Student: The target is transcription initiation factor TFIIIB, possibly just one domain of it, and the binder is an antibody Fv.

Target sequence: MKKSGKCPKCGSDNILFIPGKVGAYGAGNNIPIGLTTLSSILVERYVCCKCGFSEEWVDISDIEKLEKKYGK

Starting antibody: VH: QVQLVQSGGGVVQPRRSLRLSCAASGFTFSSYDMHWVRQAPGKGLEWVAVIEDESGNKYYADSVKGRFTVSRDNSKNTLYLQMNSLRAEDTSVYYCARIVNSFVVFINSPDNSDTWGQGTLVTVSS VL: QPVLTQPPSASGSPGQRVTISCSGSSSYIGSGGVNWYQQLPGTAPKLLIYSDRFRASGVPDRFSGSKSGTSASLAISGLQSEDEAVYYCAAQTDNPTDTVVFGGGTKLTVL

A model of the two together, with the target as the first chain:
């Protein structure tokens, strides 16, 4: 979906992109890794508006932070 | 063809007023937020103002708030910037722009594009 | 103290890859999409990248964008002499909605 611009399940190109966000009270698509929203990792979402299949992605540079927080 | 054509610039003295115009064609003007962006000679881009499509709400950069007024006439497909109490630091090329909303987007939509005017020079000189 | 911080200059040789960074607070970079603009001398800015990573129509695939946390990057691969320009990042926030903030710009020189 992210690379192809198409749904891997149904082939539709009707793809909605929702950026990662951290808003008030932790609103938006993110993964908390600290005491406040300041440290949250952004998560982006691609949604197929034909069949409902969706993907989420984190930036590869943030993977170390996730492993540090939750891998121990 | 989507186009923004600007007019109304020139050389003016400090504390005088000037009105810029931006004529739109090739798209449904009333459906888009419209922006003004300026660039002082040899400097970077500075956002100036926006007027929203449906609400008509207006927002301004702090540097121009209280002196500049953005407006639109949807029947004429025209955006305006009224600049009052002009100062030397307002000397810039002024652009009107339709800027793509960068939040939630359909990634294959043909509407994911900007349109910028050609720029209008305003020189404030004593 | 610009709200979005870019390096004032960058350089590379033809055929190489260069990256231009844009950093700011989470209220700008983290709350909405980042656009990238190219400005050639004496012309209006041209949109290259919108919503962090999507190329505008007609933009070659050697231009790419990415975002992580409070930092965004524009990458230019296969550098060409016509890429010599000033590059701006821009962010829109939801406070208030539809306002725009530009970075200070990066002058790219092709050696």
């Amino acid at each position: 979906m992210k690379k192809s611009g198409k749904c891997p399940k149904c082939g539709s190109d009707n793809i909605l992109f929702i950026p990662g966000k951290v808003g008030a009270y932790g609103a938006g698509n993110n993964i908390p890794i600290g005491l406040t929203t300041l440290s949250s990792i952004l998560v982006e979402r691609y949604v197929c508006c034909k069949c409902g299949f969706s993907e989420e992605w984190v930036d590869i540079s943030d993977i170390e932070k996730l492993e540090k927080k939750y891998g121990k | 063809q989507v186009q923004l054509v600007q007019s109304g610039g020139g050389v003016v003295q400090p504390r005088r007023s000037l009105r810029l115009s931006c004529a739109a064609s090739g798209f449904t003007f009333s459906s888009y937020d419209m922006h003004w962006v300026r660039q002082a000679p040899g400097k970077g881009l500075e956002w100036v103002a926006v007027i929203e499509d449906e609400s008509g709400n207006k927002y301004y950069a702090d540097s121009v708030k209280g002196r500049f007024t953005v407006s639109r006439d949807n029947s004429k497909n025209t955006l305006y910037l009224q600049m009052n109490s002009l100062r030397a630091e307002d000397t810039s090329v002024y652009y009107c722009a339709r800027i793509v909303n960068s939040f939630v987007v359909f990634i294959n939509s043909p509407d994911n594009s900007d349109t910028w005017g050609q720029g209008t020079l305003v020189t404030v000189s004593s | 103290q610009p709200v979005l911080t870019q390096p004032p200059s960058a350089s590379g040789s033809p055929g190489q890859r260069v990256t231009i960074s844009c950093s700011g607070s989470s209220s700008y970079i983290g709350s909405g999409g980042v656009n990238w603009y190219q400005q050639l001398p004496g012309t209006a800015p041209k949109l290259l990248i919108y919503s962090d990573r999507f190329r505008a129509s007609g933009v070659p695939d050697r231009f790419s964008g990415s975002k992580s946390g409070t930092s965004a990057s524009l990458a230019i691969s296969g550098l060409q002499s016509e890429d010599e320009a000033v590059y701006y990042c821009a962010a829109q926030t939801d406070n208030p909605t539809d306002t725009v903030v530009f970075g200070g710009g990066t002058k790219l020189t092709v050696l």

Where do they meet?

Tutor: The antibody's CDR-H3 loop, in VH, pairs with the target strand running from Ile15 to Ile18, while VL's CDR-L2 lies by the target's Phe17, Glu44 and Tyr46. Numbering is sequential along each chain, and antibody residues carry VH or VL. All structures and binding outcomes here are computed, with nothing measured.

Student: If we change VH phenylalanine 103 to valine and VH phenylalanine 106 to leucine, do we lose affinity?

Tutor: Yes, predicted affinity falls. In the parent sequence, our best design so far, VH Phe103 rests on the target's Pro19 and Lys21, and VH Phe106 on Leu16 and Cys49. Smaller side chains may cover less surface, but the variant has no reliable pose to show this.

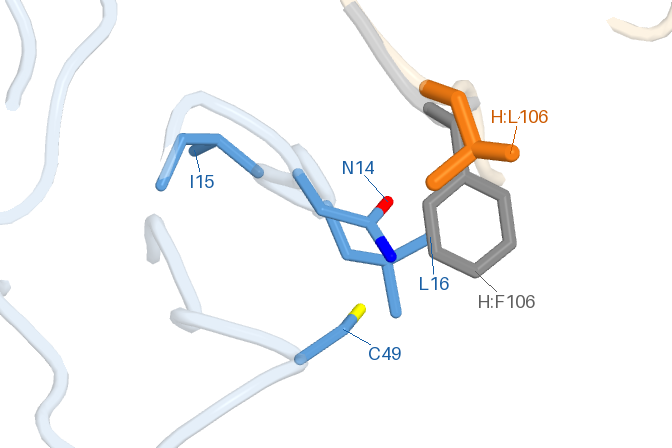
VH phenylalanine 106 to leucine near target Leu16 and Cys49, with the old side chain gray, the new orange and target residues blue. Here and below, any dashes link polar atoms that lie close in one sampled model; the text follows the consensus of the predictions, so the two can differ.

Student: What is the expected outcome of VH valine 105 to asparagine with VH phenylalanine 106 to leucine?

Tutor: Binding is likely much impaired. VH Val105 lies against the target's Phe17, and their backbones share a hydrogen bond. A polar amide may suit that ring poorly, though the pose is uncertain and either mutation could be responsible.

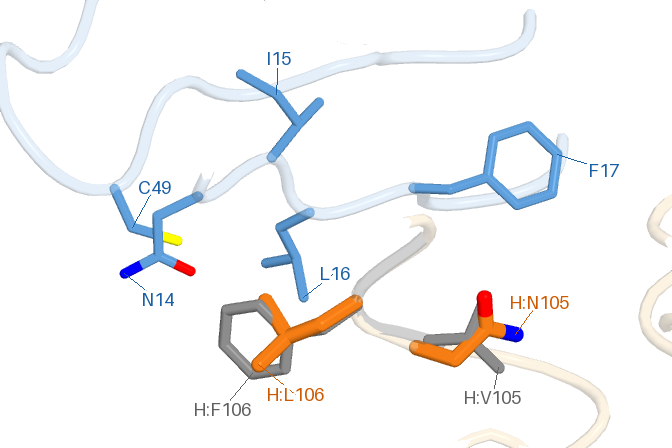
VH valine 105 to asparagine and phenylalanine 106 to leucine, near target Leu16, Phe17 and Cys49.

Student: Does VH asparagine 108 to tyrosine, with VL phenylalanine 54 to arginine, favour binding or disfavour it?

Tutor: The prediction strongly disfavours it. VH Asn108 hydrogen-bonds to the target backbone at Gly5 and Asp13, while VL Phe54 meets Phe17 and Tyr46. A polar anchor and an aromatic contact are replaced together, and no trustworthy pose emerges.

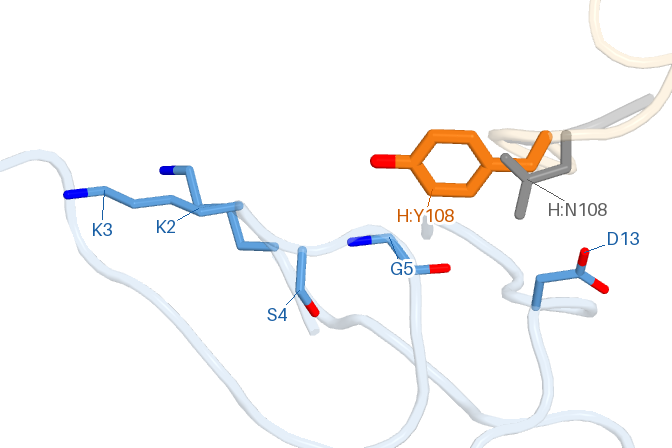
VH asparagine 108 to tyrosine, near target Gly5 and Asp13.

Student: Do VH valine 105 to phenylalanine and VL arginine 53 to tyrosine weaken or strengthen binding?

Tutor: They strengthen predicted binding, and both enter the parent sequence. VH Phe105 keeps the backbone bond and offers Phe17 an aromatic partner, although VL Ser51 loses touch with that ring. VL Arg53 forms a salt bridge with Glu44 but sits near the positive Lys2. Tyrosine instead hydrogen-bonds to Glu44 and leans on it, presumably avoiding that repulsion. The credit cannot be divided.

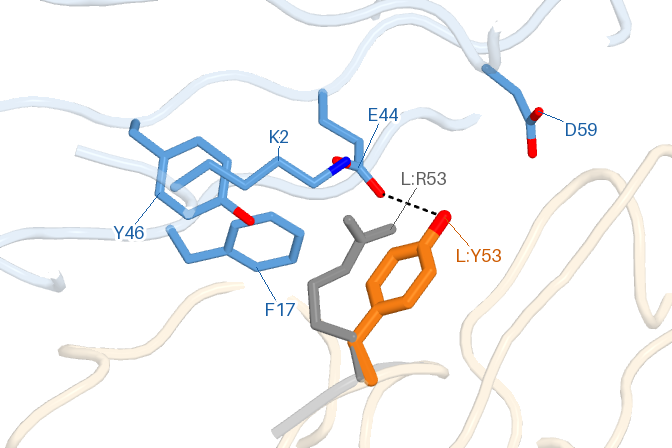
VL arginine 53 to tyrosine, near target Lys2, Glu44 and Tyr46.

Student: What do VH phenylalanine 103 to leucine and VH phenylalanine 106 to lysine do to binding?

Tutor: They weaken it sharply in the model. VH Leu103 gives up Lys21 and only grazes Phe17, Ile18 and Pro19. VH Lys106 adds a hydrogen bond to Asn14 but leaves Cys49, and packing by VL Tyr53 and VL Phe54 thins too. The new bond seems poor compensation for two rings.

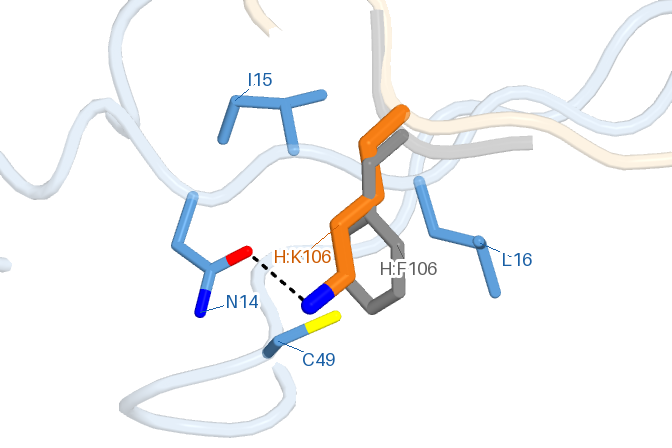
VH phenylalanine 106 to lysine, near target Asn14, Leu16 and Cys49.

Student: Is VH phenylalanine 105 to isoleucine likely to strengthen binding?

Tutor: No, it probably weakens it greatly. The ring against Phe17 is gone, and no dependable pose remains. Since this mutation comes alone, hydrophobicity by itself appears insufficient here.

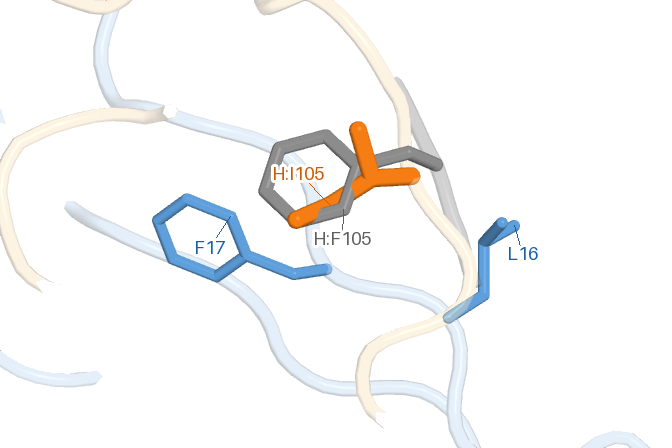
VH phenylalanine 105 to isoleucine, near target Leu16 and Phe17.

Student: If we change VL phenylalanine 54 to tryptophan, do we lose affinity?

Tutor: No, predicted affinity is kept. The larger ring still meets Phe17 and Tyr46, while VH Val104 slips off Ile18 and VL Tyr53 stops packing against Glu44. With no net gain, the parent sequence stays.

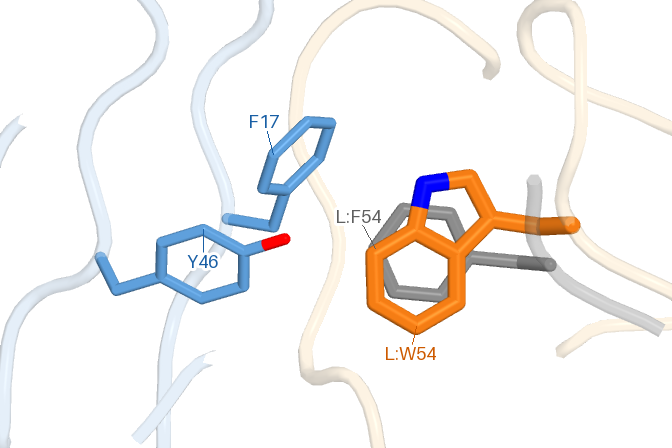
VL phenylalanine 54 to tryptophan, near target Phe17 and Tyr46.

Student: How should VH phenylalanine 105 to methionine with VL serine 27 to aspartate compare with the parent sequence?

Tutor: Binding is likely far poorer. VH Met105 retains both the backbone bond and the contact with Phe17, and VL position 27 has no consistent target contact either way. The contacts leave this unexplained, although a flexible chain may fit less well than a flat ring.

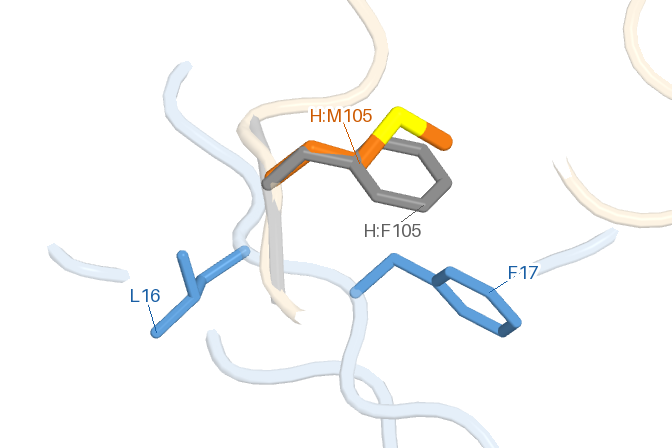
VH phenylalanine 105 to methionine, near target Leu16 and Phe17.

Student: Does VH valine 104 to leucine favour binding or disfavour it?

Tutor: It disfavours predicted binding. Both residues touch Leu16 and Ile18, so no missing contact accounts for it. Valine branches close to the backbone and suits extended strands, which may matter here.

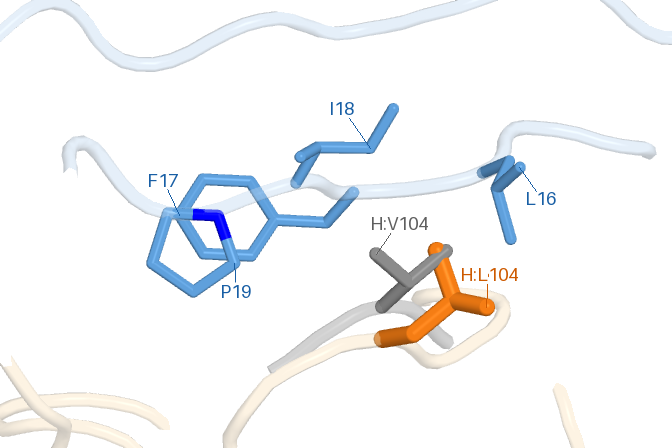
VH valine 104 to leucine, near target Leu16 and Ile18.

Student: Does VH phenylalanine 103 to aspartate weaken or strengthen binding?

Tutor: It is predicted to strengthen it, and joins the parent sequence. Phenylalanine merely rests against Lys21, whereas aspartate forms a salt bridge with it. Answering the lysine's charge seems worth more than covering its side chain.

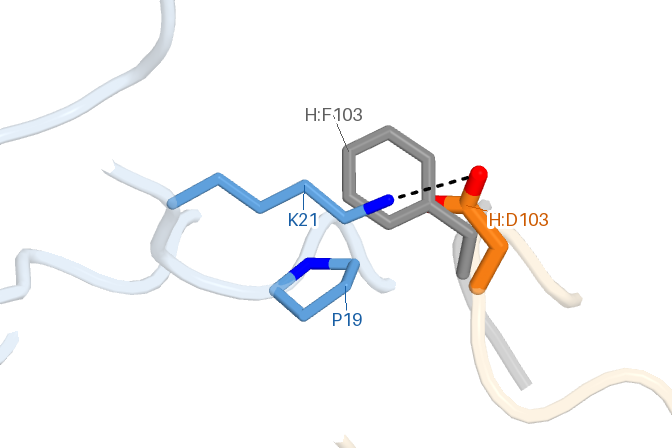
VH phenylalanine 103 to aspartate, near target Pro19 and Lys21.

Student: What do VL tyrosine 53 to lysine and VL valine 100 to leucine do to binding?

Tutor: Nothing notable; modelled binding holds steady, and neither is kept. VL Tyr53 now hydrogen-bonds to Glu44 and Tyr46. Lysine retains the Tyr46 bond and forms a salt bridge with Glu44, but puts positive charge near Lys2, so the effects may cancel. VL position 100 makes no lasting target contact.

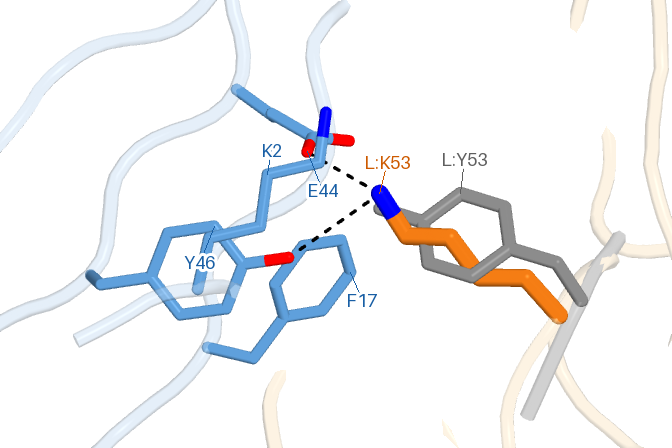
VL tyrosine 53 to lysine, near target Lys2, Glu44 and Tyr46.

Student: Are VH isoleucine 107 to methionine and VH asparagine 108 to tyrosine likely to strengthen binding?

Tutor: No, they probably weaken it severely. VH Ile107 nestles among Gly5, Ile15, Phe17 and Tyr46. Methionine keeps the backbone bond to Ile15 but loses Gly5 and Phe17. VH Tyr108 just lies on Gly5, without asparagine's bonds to the target backbone. Either loss could loosen this end of the loop.

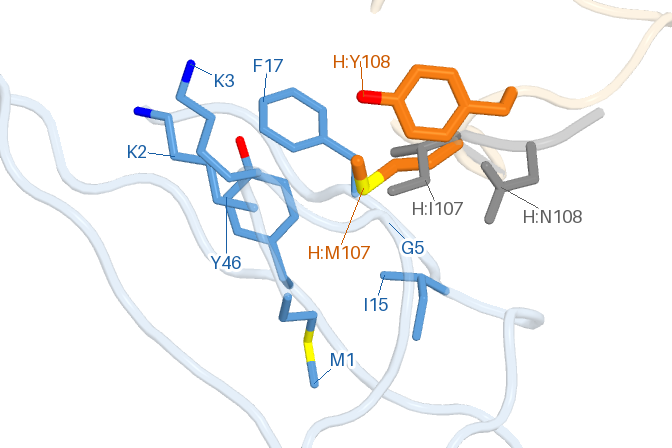
VH isoleucine 107 to methionine and asparagine 108 to tyrosine, near target Gly5, Ile15, Phe17 and Tyr46.

Student: If we change VH phenylalanine 105 to valine and VH phenylalanine 106 to asparagine, do we lose affinity?

Tutor: Yes, computed affinity falls steeply. VH Val105 still bonds to and touches Phe17, which VL Ser51 and VL Tyr53 now also reach. VH Asn106 trades packing on Asn14, Leu16 and Cys49 for a hydrogen bond to Asn14. Lost nonpolar coverage is a plausible cause.

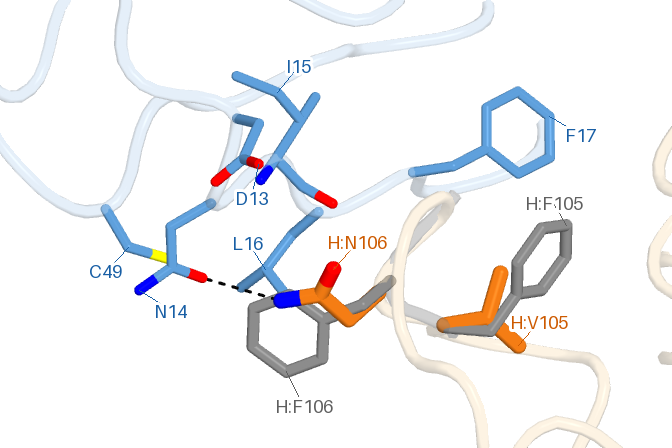
VH phenylalanine 105 to valine and phenylalanine 106 to asparagine, near target Asn14, Leu16, Phe17 and Cys49.

Student: What should we expect from VL phenylalanine 54 to arginine with VL aspartate 94 to glutamate?

Tutor: Binding is likely impaired. VL Arg54 hydrogen-bonds to Tyr46 but abandons the packing on Phe17. VL Asp94, which pairs with Lys21 in the starting design, has no stable contact in this parent, and glutamate gains none. That makes the missing ring the likelier cause.

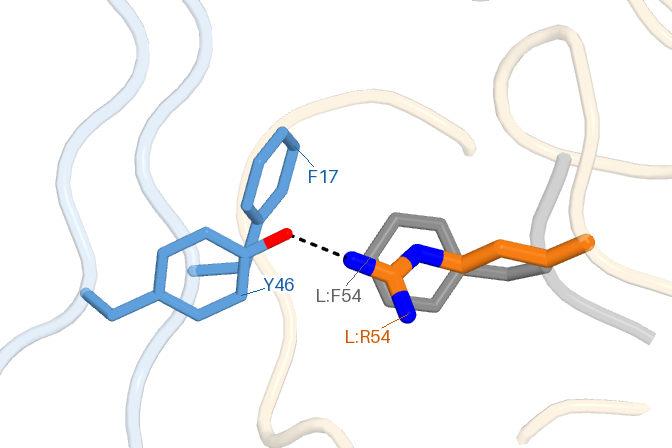
VL phenylalanine 54 to arginine, near target Phe17 and Tyr46.

Student: Does VH phenylalanine 106 to tyrosine favour binding or disfavour it?

Tutor: Neither, the prediction suggests, so phenylalanine stays. Tyrosine still covers Asn14 and Leu16, though not Cys49. The Cys49 contact looks dispensable when a ring remains on the other two.

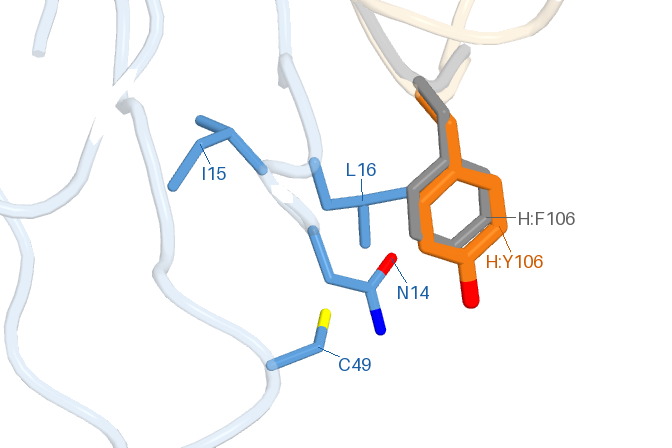
VH phenylalanine 106 to tyrosine, near target Asn14, Leu16 and Cys49.

Student: Do VH phenylalanine 106 to arginine and VL tyrosine 53 to lysine weaken or strengthen binding?

Tutor: They weaken predicted binding considerably. VH Arg106 exchanges its packing for a hydrogen bond to Asn14, and VH Val104 also comes off Leu16. VL Lys53 again pairs with Glu44 near Lys2, this time without the Tyr46 bond. That lysine is tolerated in an earlier variant, so suspicion falls mainly on the arginine.

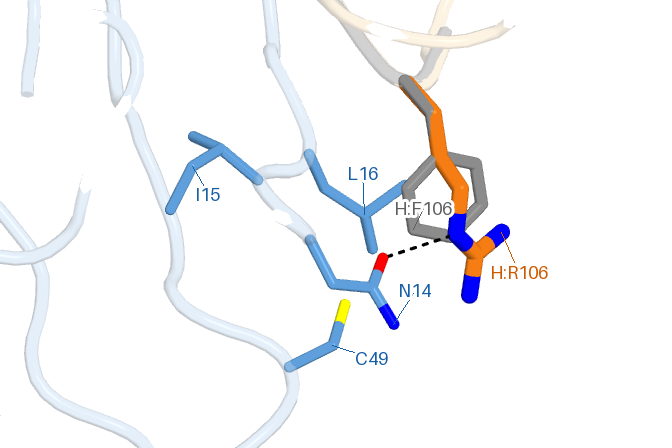
VH phenylalanine 106 to arginine, near target Asn14, Leu16 and Cys49.

Student: What do VL isoleucine 29 to phenylalanine and VL glycine 30 to arginine do to binding?

Tutor: They strengthen it in the model, and both are kept. In CDR-L1, VL Gly30 only brushes Leu42. Arginine lies against Leu38 and Leu42 and hydrogen-bonds to the target backbone at Thr37 and Ser40, plausibly using both its long stem and its polar tip. VL position 29 has no persistent target contact either way, though an indirect contribution is possible.

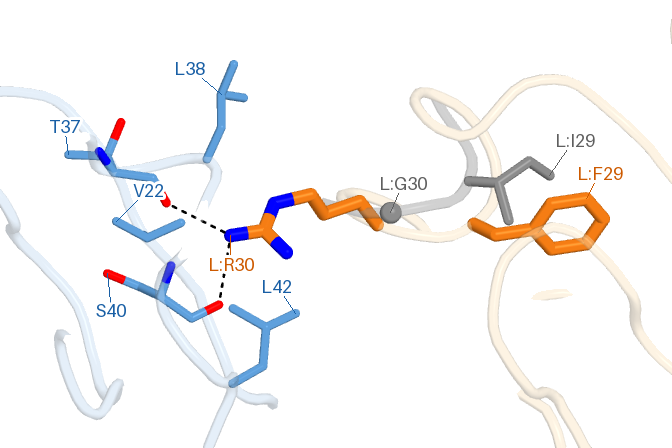
VL isoleucine 29 to phenylalanine and glycine 30 to arginine, near target Thr37, Leu38, Ser40 and Leu42.

Student: Which design is best overall?

Tutor: The one carrying VH Asp103 and Phe105 with VL Phe29, Arg30 and Tyr53. It is predicted to bind far better than the start, with moderate confidence in its interface.

Final antibody: VH: QVQLVQSGGGVVQPRRSLRLSCAASGFTFSSYDMHWVRQAPGKGLEWVAVIEDESGNKYYADSVKGRFTVSRDNSKNTLYLQMNSLRAEDTSVYYCARIVNSDVFFINSPDNSDTWGQGTLVTVSS VL: QPVLTQPPSASGSPGQRVTISCSGSSSYFRSGGVNWYQQLPGTAPKLLIYSDYFRASGVPDRFSGSKSGTSASLAISGLQSEDEAVYYCAAQTDNPTDTVVFGGGTKLTVL

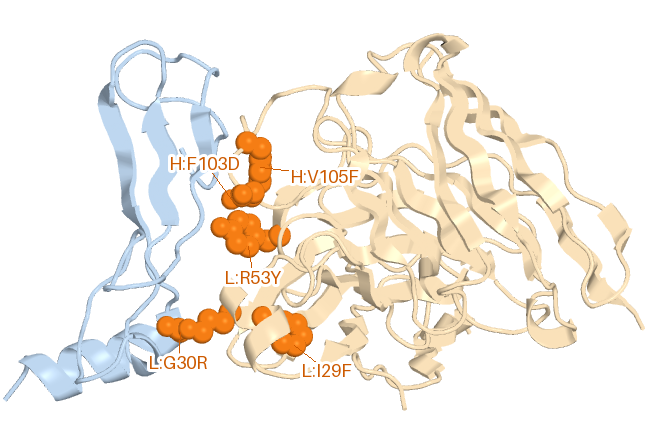
The whole final complex, with the target pale blue, the antibody pale orange and side chains that differ from the start as orange spheres.

Student: So what does this target want from a binder?

Tutor: The predictions favour a CDR-H3 paired with the target backbone at Ile15 and Phe17. Along it, they favour aspartate at VH 103 for Lys21, valine at 104 against Leu16 and Ile18, phenylalanine at 105 against Phe17, and phenylalanine or tyrosine at 106 over Asn14 and Leu16. VH Ile107 and Asn108 appear worth preserving, though neither is changed alone.

In VL, they favour a hydrogen-bond donor for Glu44 at 53, an aromatic ring at 54 for Phe17 and Tyr46, and Arg30, accompanied by Phe29, reaching the patch from Thr37 to Leu42.

They argue against leucine at VH 104 and isoleucine at VH 105. From paired mutations, they also caution against giving up the rings at VH 105, VH 106 or VL 54, even when the replacement gains a hydrogen bond.